# An antibody Fv against the helix and strand of IF-3

A histidine sits in a helix of translation initiation factor IF-3 from Deltaproteobacteria, between an alanine and an isoleucine. This helix and a neighbouring strand form the site for an antibody Fv. All structures and outcomes here come from prediction, not measurement.

Target (possibly one domain): MRRRPQKPRPTGASQYRINHQIRIPQIRVIGPEGDQLGIMSPDEARDIAVEAGLDLVEVAPTAKPPVCRIMDYGKFRYEQSKKVSSARSARVEIKTLRMRPKTDTHDMETITRKARSFLEKGDKVRFVMRLRGREQAHISLWITKLNAMVETLNDIATVIQTPRIEGRMITATIEPNNSSSQSSSSSSSSAPSTTTSSSSS

Starting binder: VH: EVQLLESGGGLVQPGGSLRLSCAASGFTDNSYLETWVRQAPGKGLEWVSSIIIGFGNTYYADSVKGRFTISRDNSKNTLYLQMNSLRAEDTAVYYCAKIGLIVFSGVTQDLWGRGTLVTVSS VL: DIQMTQSPSSLSASVGDRVTITCRASQSLSVLLNWYQQKPGKAPKLLIYATSKLQSGVPSRFSGSGSGTDFTLTISSLQPEDFATYYCQQLVTNPLTFGQGTKLEIK

The predicted pose of the binder on its target:
Amino acid sequence: MRRRPQKPRPTGASQYRINHQIRIPQIRVIGPEGDQLGIMSPDEARDIAVEAGLDLVEVAPTAKPPVCRIMDYGKFRYEQSKKVSSARSARVEIKTLRMRPKTDTHDMETITRKARSFLEKGDKVRFVMRLRGREQAHISLWITKLNAMVETLNDIATVIQTPRIEGRMITATIEPNNSSSQSSSSSSSSAPSTTTSSSSS
Amino acid sequence: EVQLLESGGGLVQPGGSLRLSCAASGFTDNSYLETWVRQAPGKGLEWVSSIIIGFGNTYYADSVKGRFTISRDNSKNTLYLQMNSLRAEDTAVYYCAKIGLIVFSGVTQDLWGRGTLVTVSS
Amino acid sequence: DIQMTQSPSSLSASVGDRVTITCRASQSLSVLLNWYQQKPGKAPKLLIYATSKLQSGVPSRFSGSGSGTDFTLTISSLQPEDFATYYCQQLVTNPLTFGQGTKLEIK
């Protein structure tokens, strides 16, 4: 783990300055959709990131002022790590769906419908549940809630990562049962078929 | 295969200290709670302390709060219980456990060590 | 804290009997309750997780049921190897409390 401020690293599980590690008085902020949010303090930018359930990431520390982007840092690191080790499966995408421990039944159903739609298109789905303070005392409850939602998708999906703690989040990843039967407009896809089915992490 | 191995038990005088260790051999990537559970001779199971992997939050039974400290060395994959100000009522077999609830396809993690005896007596 | 109360504290039964052990929580657990078997000198062994799900390798004569605050472990036809102490545990929140145990003796 890196603690020192540093220029962006080129590869792998590189560490950027994120969230409270960003201490420069003024930064240029880019939103999650690529929209420019302007120049502001890191405190203001962190508030925006927290409201969106995302991270503030310093992507261009040498710019004047430094440029930060609001994004899902966990997903970004995963994709960077995968790009370094892999060069195939260009058609496979991982769609991230976010929730909170206290997401109500209606919103959970909406997330499930979105997940189902992505899986039908051949995409993998990554669920992210961010925990705050005292919610961590009930970790088993939140893992169980995520499991229950994932189980409703067992008819069309296979779990490739069971719910686990990742940073300040509980995450799980699922993939379509039948990447070739997408029969939709073209994208059939699968991970490389080497069978290292032991849980590698 | 994964094994949990406790060490550090023994005989100690009241007011003394011991540090228990629990080393995991092998890989356990889905654990989220590492736990100490104790059992006094002839008595039931008593939860003592847990640490949440990743978040690092620690929790203690009221009977040990302020005297015991749970910690983890991630580089050694080892769980510790520092026990200070020991009392006769702390005499027990101490188990380490990875007690998780992962309910995909009926799989859950249930890993317990064989236990280490702590005896507190003058 | 969630208190867990088991009953009975001890029980004698014959091989072939149907045995029922109950566990009551001071607050709702949803489904986050486990059952363990412990034989003398051994570590506990998970039998049932999430109220009713049978752990791999556990005989089908064991079953669990319940919801909310009231939970039951049932052994449908008692075998000699089922002589043990049984514990429930809640997993909703820390402290992850156990019931006080039920000692099952074979007549």

Numbering runs sequentially along each chain. H: and L: mark the binder's heavy and light chains, and unprefixed residues belong to the target. Each variant is built on the baseline, the best design so far.

## The loops facing R164, R168 and L141

H:S31N replaces a CDR-H1 serine with no steady target contact. Predicted binding shows a gain over the baseline, and the substitution is kept. In a shifted pose, the asparagine lies against R164 and hydrogen-bonds to the I165 backbone. Its longer amide side chain probably reaches a strand edge that serine cannot.

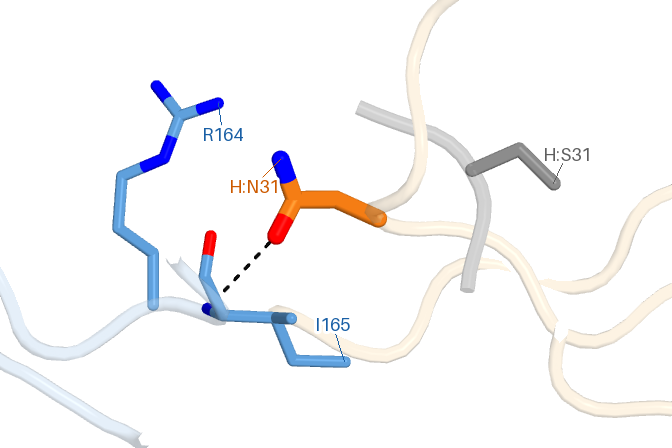
H:S31N beside R164 and I165, with the old side chain gray, the new one orange and target residues blue. In every panel, a dashed line is a polar contact in that particular model; the discussion ignores those that don't recur across predictions.

H:G54S/L:L32V changes a CDR-H2 glycine that grazes G167 and R168, and a CDR-L1 leucine resting on S140 and L141. What follows in the prediction is severe impairment, and the baseline stands. No reliable pose emerges. The loop may need glycine's flexibility, or valine may be too short, but the pair cannot separate these possibilities.

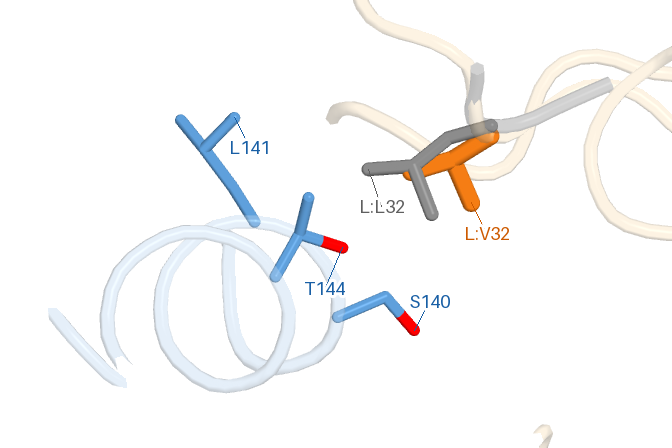
L:L32V near S140, L141 and T144, with the variant laid onto the earlier pose.

H:D29S replaces the CDR-H1 aspartate that forms a salt bridge with R164. Against the baseline, modelled binding is worse, and aspartate stays. The pose shifts and serine makes no steady contact, which suggests that the charge pair helps hold this edge.

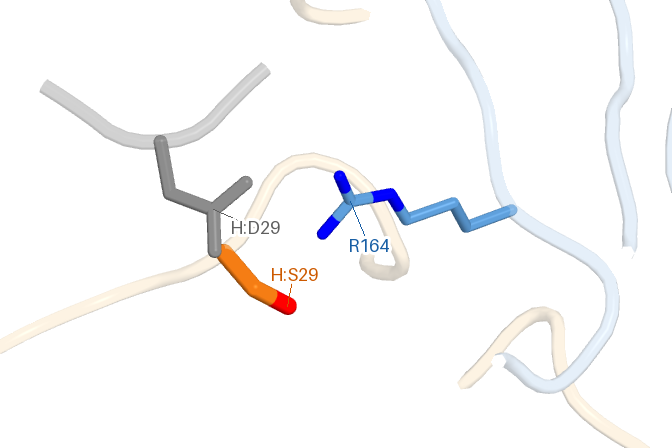
H:D29S beside R164.

## The light chain along the helix

L:T93P replaces a CDR-L3 threonine that packs against H138 and hydrogen-bonds to it. Predicted affinity falls sharply, so threonine stays. The complex has no dependable pose. Proline lacks the hydroxyl and restricts the backbone, and either could unsettle the loop.

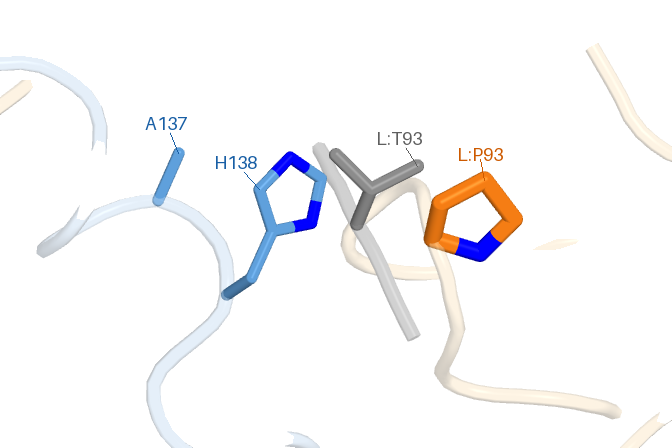
L:T93P beside A137 and H138.

L:V31D/L:N94R changes a valine that skims T144 and an asparagine that hydrogen-bonds to the A137 backbone, including through its own main chain. The computed result is a large loss, and neither is kept. With no trustworthy pose, the contacts cannot show which new charge is poorly tolerated.

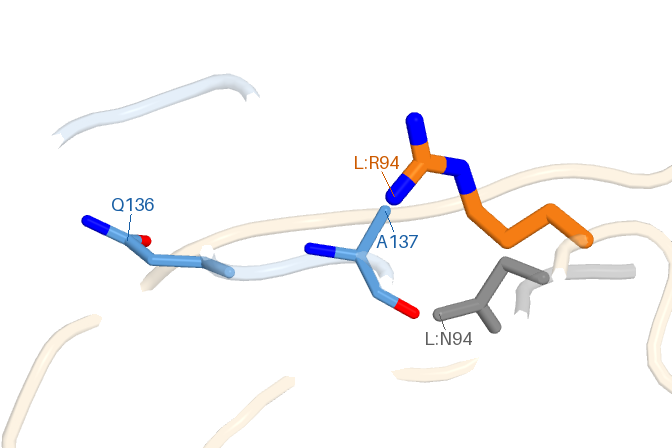
L:N94R near Q136 and A137, with the variant laid onto the earlier pose.

L:S30E/L:N94L changes that same asparagine and a CDR-L1 serine that only brushes T144. Predicted binding is greatly enhanced, and this becomes the baseline. Leucine keeps the main-chain bond to A137 and packs against the alanine, while the glutamate only grazes L141. H:L101 gains a backbone hydrogen bond to S140 and L:L91 packs there, although H:Y59 loses its bond to A137. Nonpolar cover plausibly suits alanine's methyl group, but this variant alone cannot assign the credit.

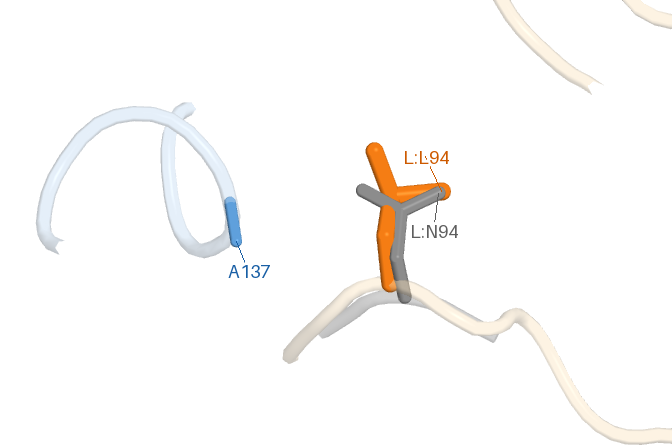
L:N94L beside A137.

## The heavy chain between helix and strand

H:F55V/H:L101N changes a CDR-H2 phenylalanine that lies among L131, Q136, I139, I165, R168 and M169, with a backbone hydrogen bond to R168. It also changes the CDR-H3 leucine on I139 and S140. The prediction is far worse than the baseline, and both are discarded. The pose shifts, valine only skims Q136, I165 and G167, and asparagine moves onto I143. H:N31 also loses its bond to I165. Together, the substitutions probably leave a hydrophobic patch underfilled.

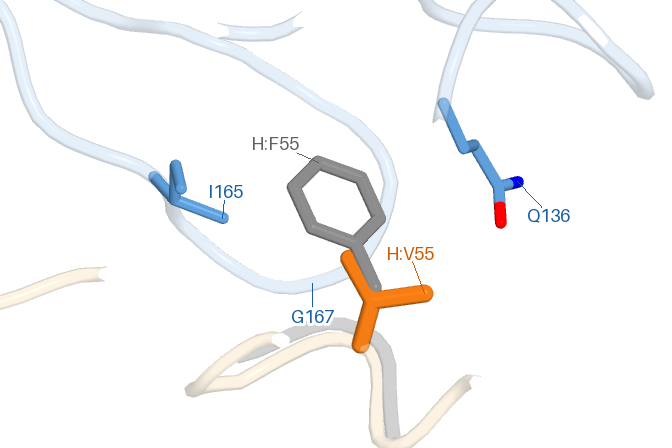
H:F55V near Q136, I165 and G167, with the old binder laid onto the new pose.

H:V103D replaces a CDR-H3 valine in faint contact with S140 and T144. Expected affinity drops steeply, so valine stays. Aspartate merely grazes T162, while H:L101 loses its bond to S140, H:I102 leaves R164 and H:F104 slips from P163 to T162. An unpaired charge appears to disturb the surrounding loop.

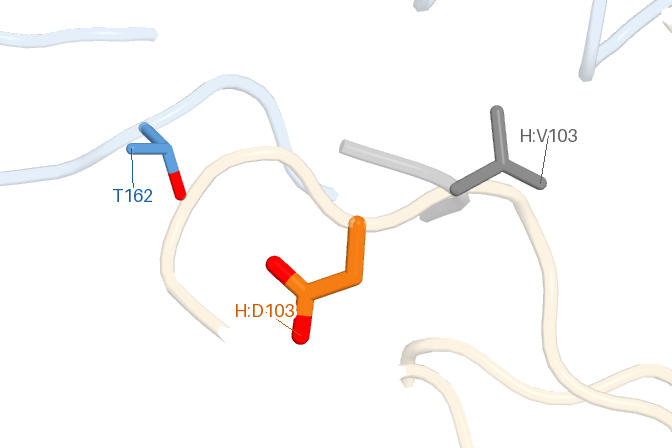
H:V103D near T162, with the old binder laid onto the new pose.

## CDR-L3 and its neighbours

L:L94N restores asparagine in place of the leucine packed on A137, leaving L:E30 unchanged. The result is a large predicted loss, and leucine stays. Asparagine and H:Y59 both recover hydrogen bonds to the A137 backbone, but L:L91 no longer packs on S140. This isolates the leucine as important. Its nonpolar fit seems worth more than the extra hydrogen bonds, which must compete with water.

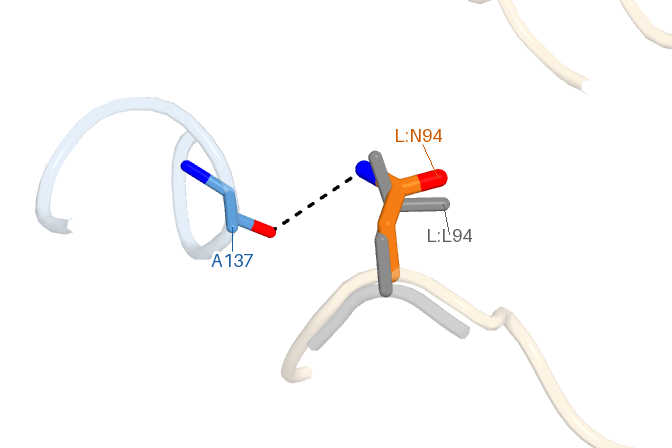
L:L94N beside A137.

H:D29N/L:L91F changes the aspartate paired with R164 and the leucine resting on S140. Modelled binding is strongly impaired, and the baseline holds. Phenylalanine still packs on S140, but asparagine finds no steady partner and H:I102 leaves R164. The missing salt bridge echoes H:D29S, though the bulkier ring may also contribute.

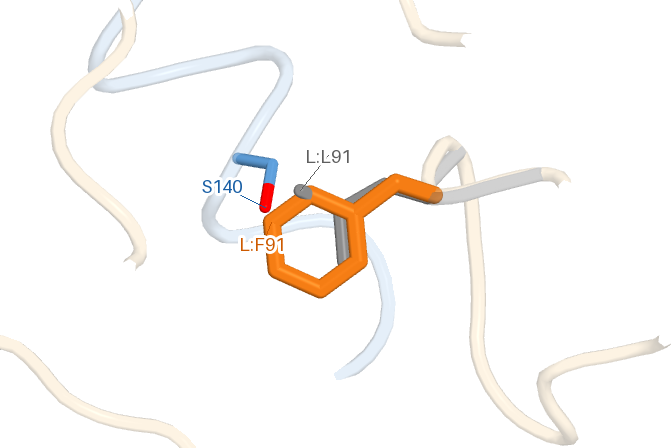
L:L91F beside S140, with the old binder laid onto the new pose.

L:V92F replaces a valine at the fringe of A137, H138 and L141. Against the baseline, the prediction is about equivalent, so it is not adopted. Phenylalanine packs on H138 and L141 and makes a backbone hydrogen bond to H138. These contacts do not explain the lack of gain.

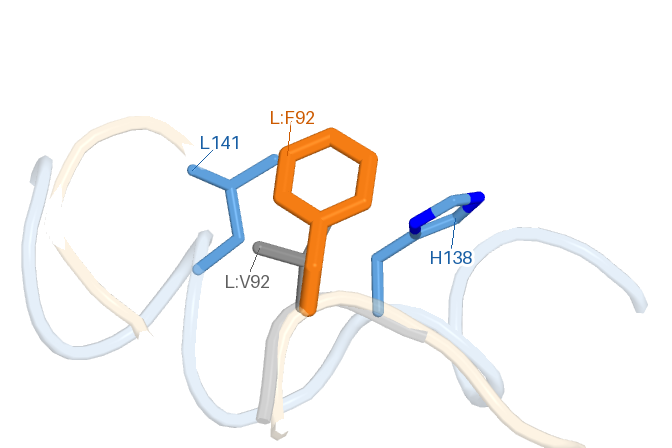
L:V92F beside H138 and L141.

H:Y59V/L:L32Y changes the CDR-H2 tyrosine packed on A137 and the leucine on S140 and L141. Predicted affinity is far lower, and neither is carried forward. No credible pose is found. Valine may uncover A137, or tyrosine may crowd the helix. Both substitutions at L:L32 come with a partner, so its own tolerance remains uncertain.

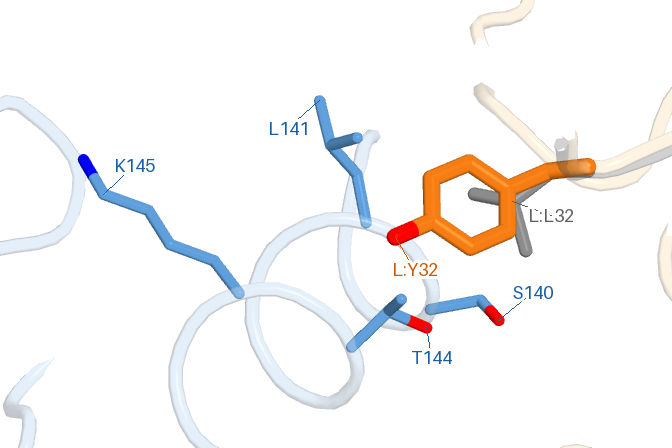
L:L32Y near S140, L141, T144 and K145, with the variant laid onto the earlier pose.

H:N57A/L:V92Y changes a CDR-H2 asparagine hydrogen-bonded to Q136 and the valine beside H138 and L141. Computed binding gains on the baseline, and both are kept. Tyrosine makes the same contacts as phenylalanine did, while L:L32 lets go of S140. Alanine hardly reaches Q136, but H:I52 now packs there and H:Y59 regains its bond to the A137 backbone. The smaller residue may let its neighbours settle, or tyrosine's hydroxyl may help, but neither substitution is tested alone.

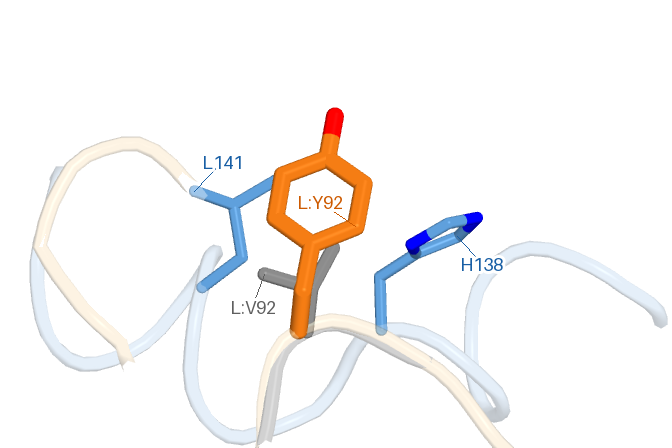
L:V92Y beside H138 and L141, with the old binder laid onto the new pose.

## The heavy chain around I165

H:N30Q/H:Y59S changes a CDR-H1 asparagine that grazes I165 and the tyrosine that packs on and hydrogen-bonds to A137. Severe impairment is predicted, and the baseline stands. Glutamine gains a bond to the I165 backbone, but serine has no steady contact. Losing the ring is a plausible cause, consistent with the H:Y59V variant, although both carry a second substitution.

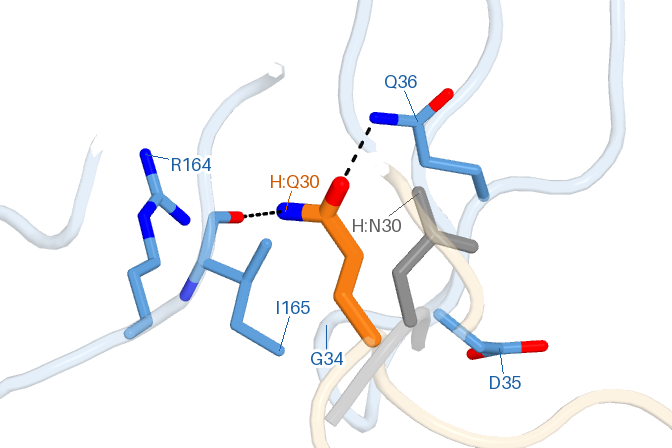
H:N30Q near R164 and I165, with the old binder laid onto the new pose.

H:L101I replaces the leucine that packs on I139 and makes a backbone hydrogen bond to S140. Modelled binding is about level with the baseline, so leucine stays. Isoleucine keeps both interactions and also packs against S140, I143 and I165. Either aliphatic shape seems adequate, and broader contact brings no clear benefit.

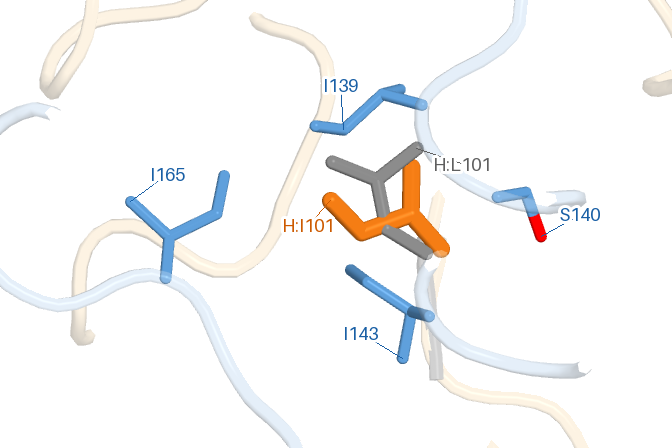
H:L101I among I139, S140, I143 and I165.

## The complex as a whole

The best design carries H:S31N/H:N57A/L:S30E/L:V92Y/L:N94L. It is predicted to bind far better than the start, with a confidently modelled interface in which L:E30 forms a salt bridge with K145.

Final binder: VH: EVQLLESGGGLVQPGGSLRLSCAASGFTDNNYLETWVRQAPGKGLEWVSSIIIGFGATYYADSVKGRFTISRDNSKNTLYLQMNSLRAEDTAVYYCAKIGLIVFSGVTQDLWGRGTLVTVSS VL: DIQMTQSPSSLSASVGDRVTITCRASQSLEVLLNWYQQKPGKAPKLLIYATSKLQSGVPSRFSGSGSGTDFTLTISSLQPEDFATYYCQQLYTLPLTFGQGTKLEIK

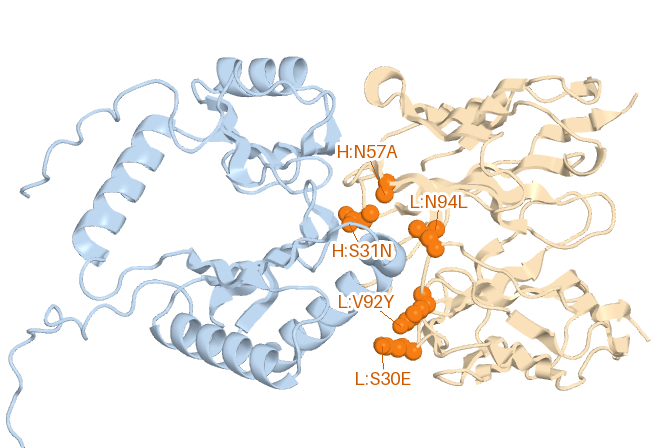
The final complex, with the target pale blue, the binder pale orange and side chains that differ from the start as orange spheres.

## What this target wants

Along the helix, the predictions favor nonpolar cover for A137, most clearly from L:L94 and probably from H:Y59. They favor L:T93 as a small hydrogen-bonding partner for H138. An aromatic residue fits at L:92, though it shows no gain alone.

Between helix and strand, the favored designs keep a large hydrophobic ring at H:F55 and leucine or isoleucine at H:101 against I139, with H:F104 covering I143, T144, N147 and P163. At the strand, they pair the acidic H:D29 with R164 and the amide of H:N31 with the I165 backbone.

The predictions argue against removing that acid, or placing proline at L:93, aspartate at H:103 or asparagine at L:94. Shrinking H:F55 or H:Y59 and changing L:L32 also look risky, on the weaker evidence of paired substitutions.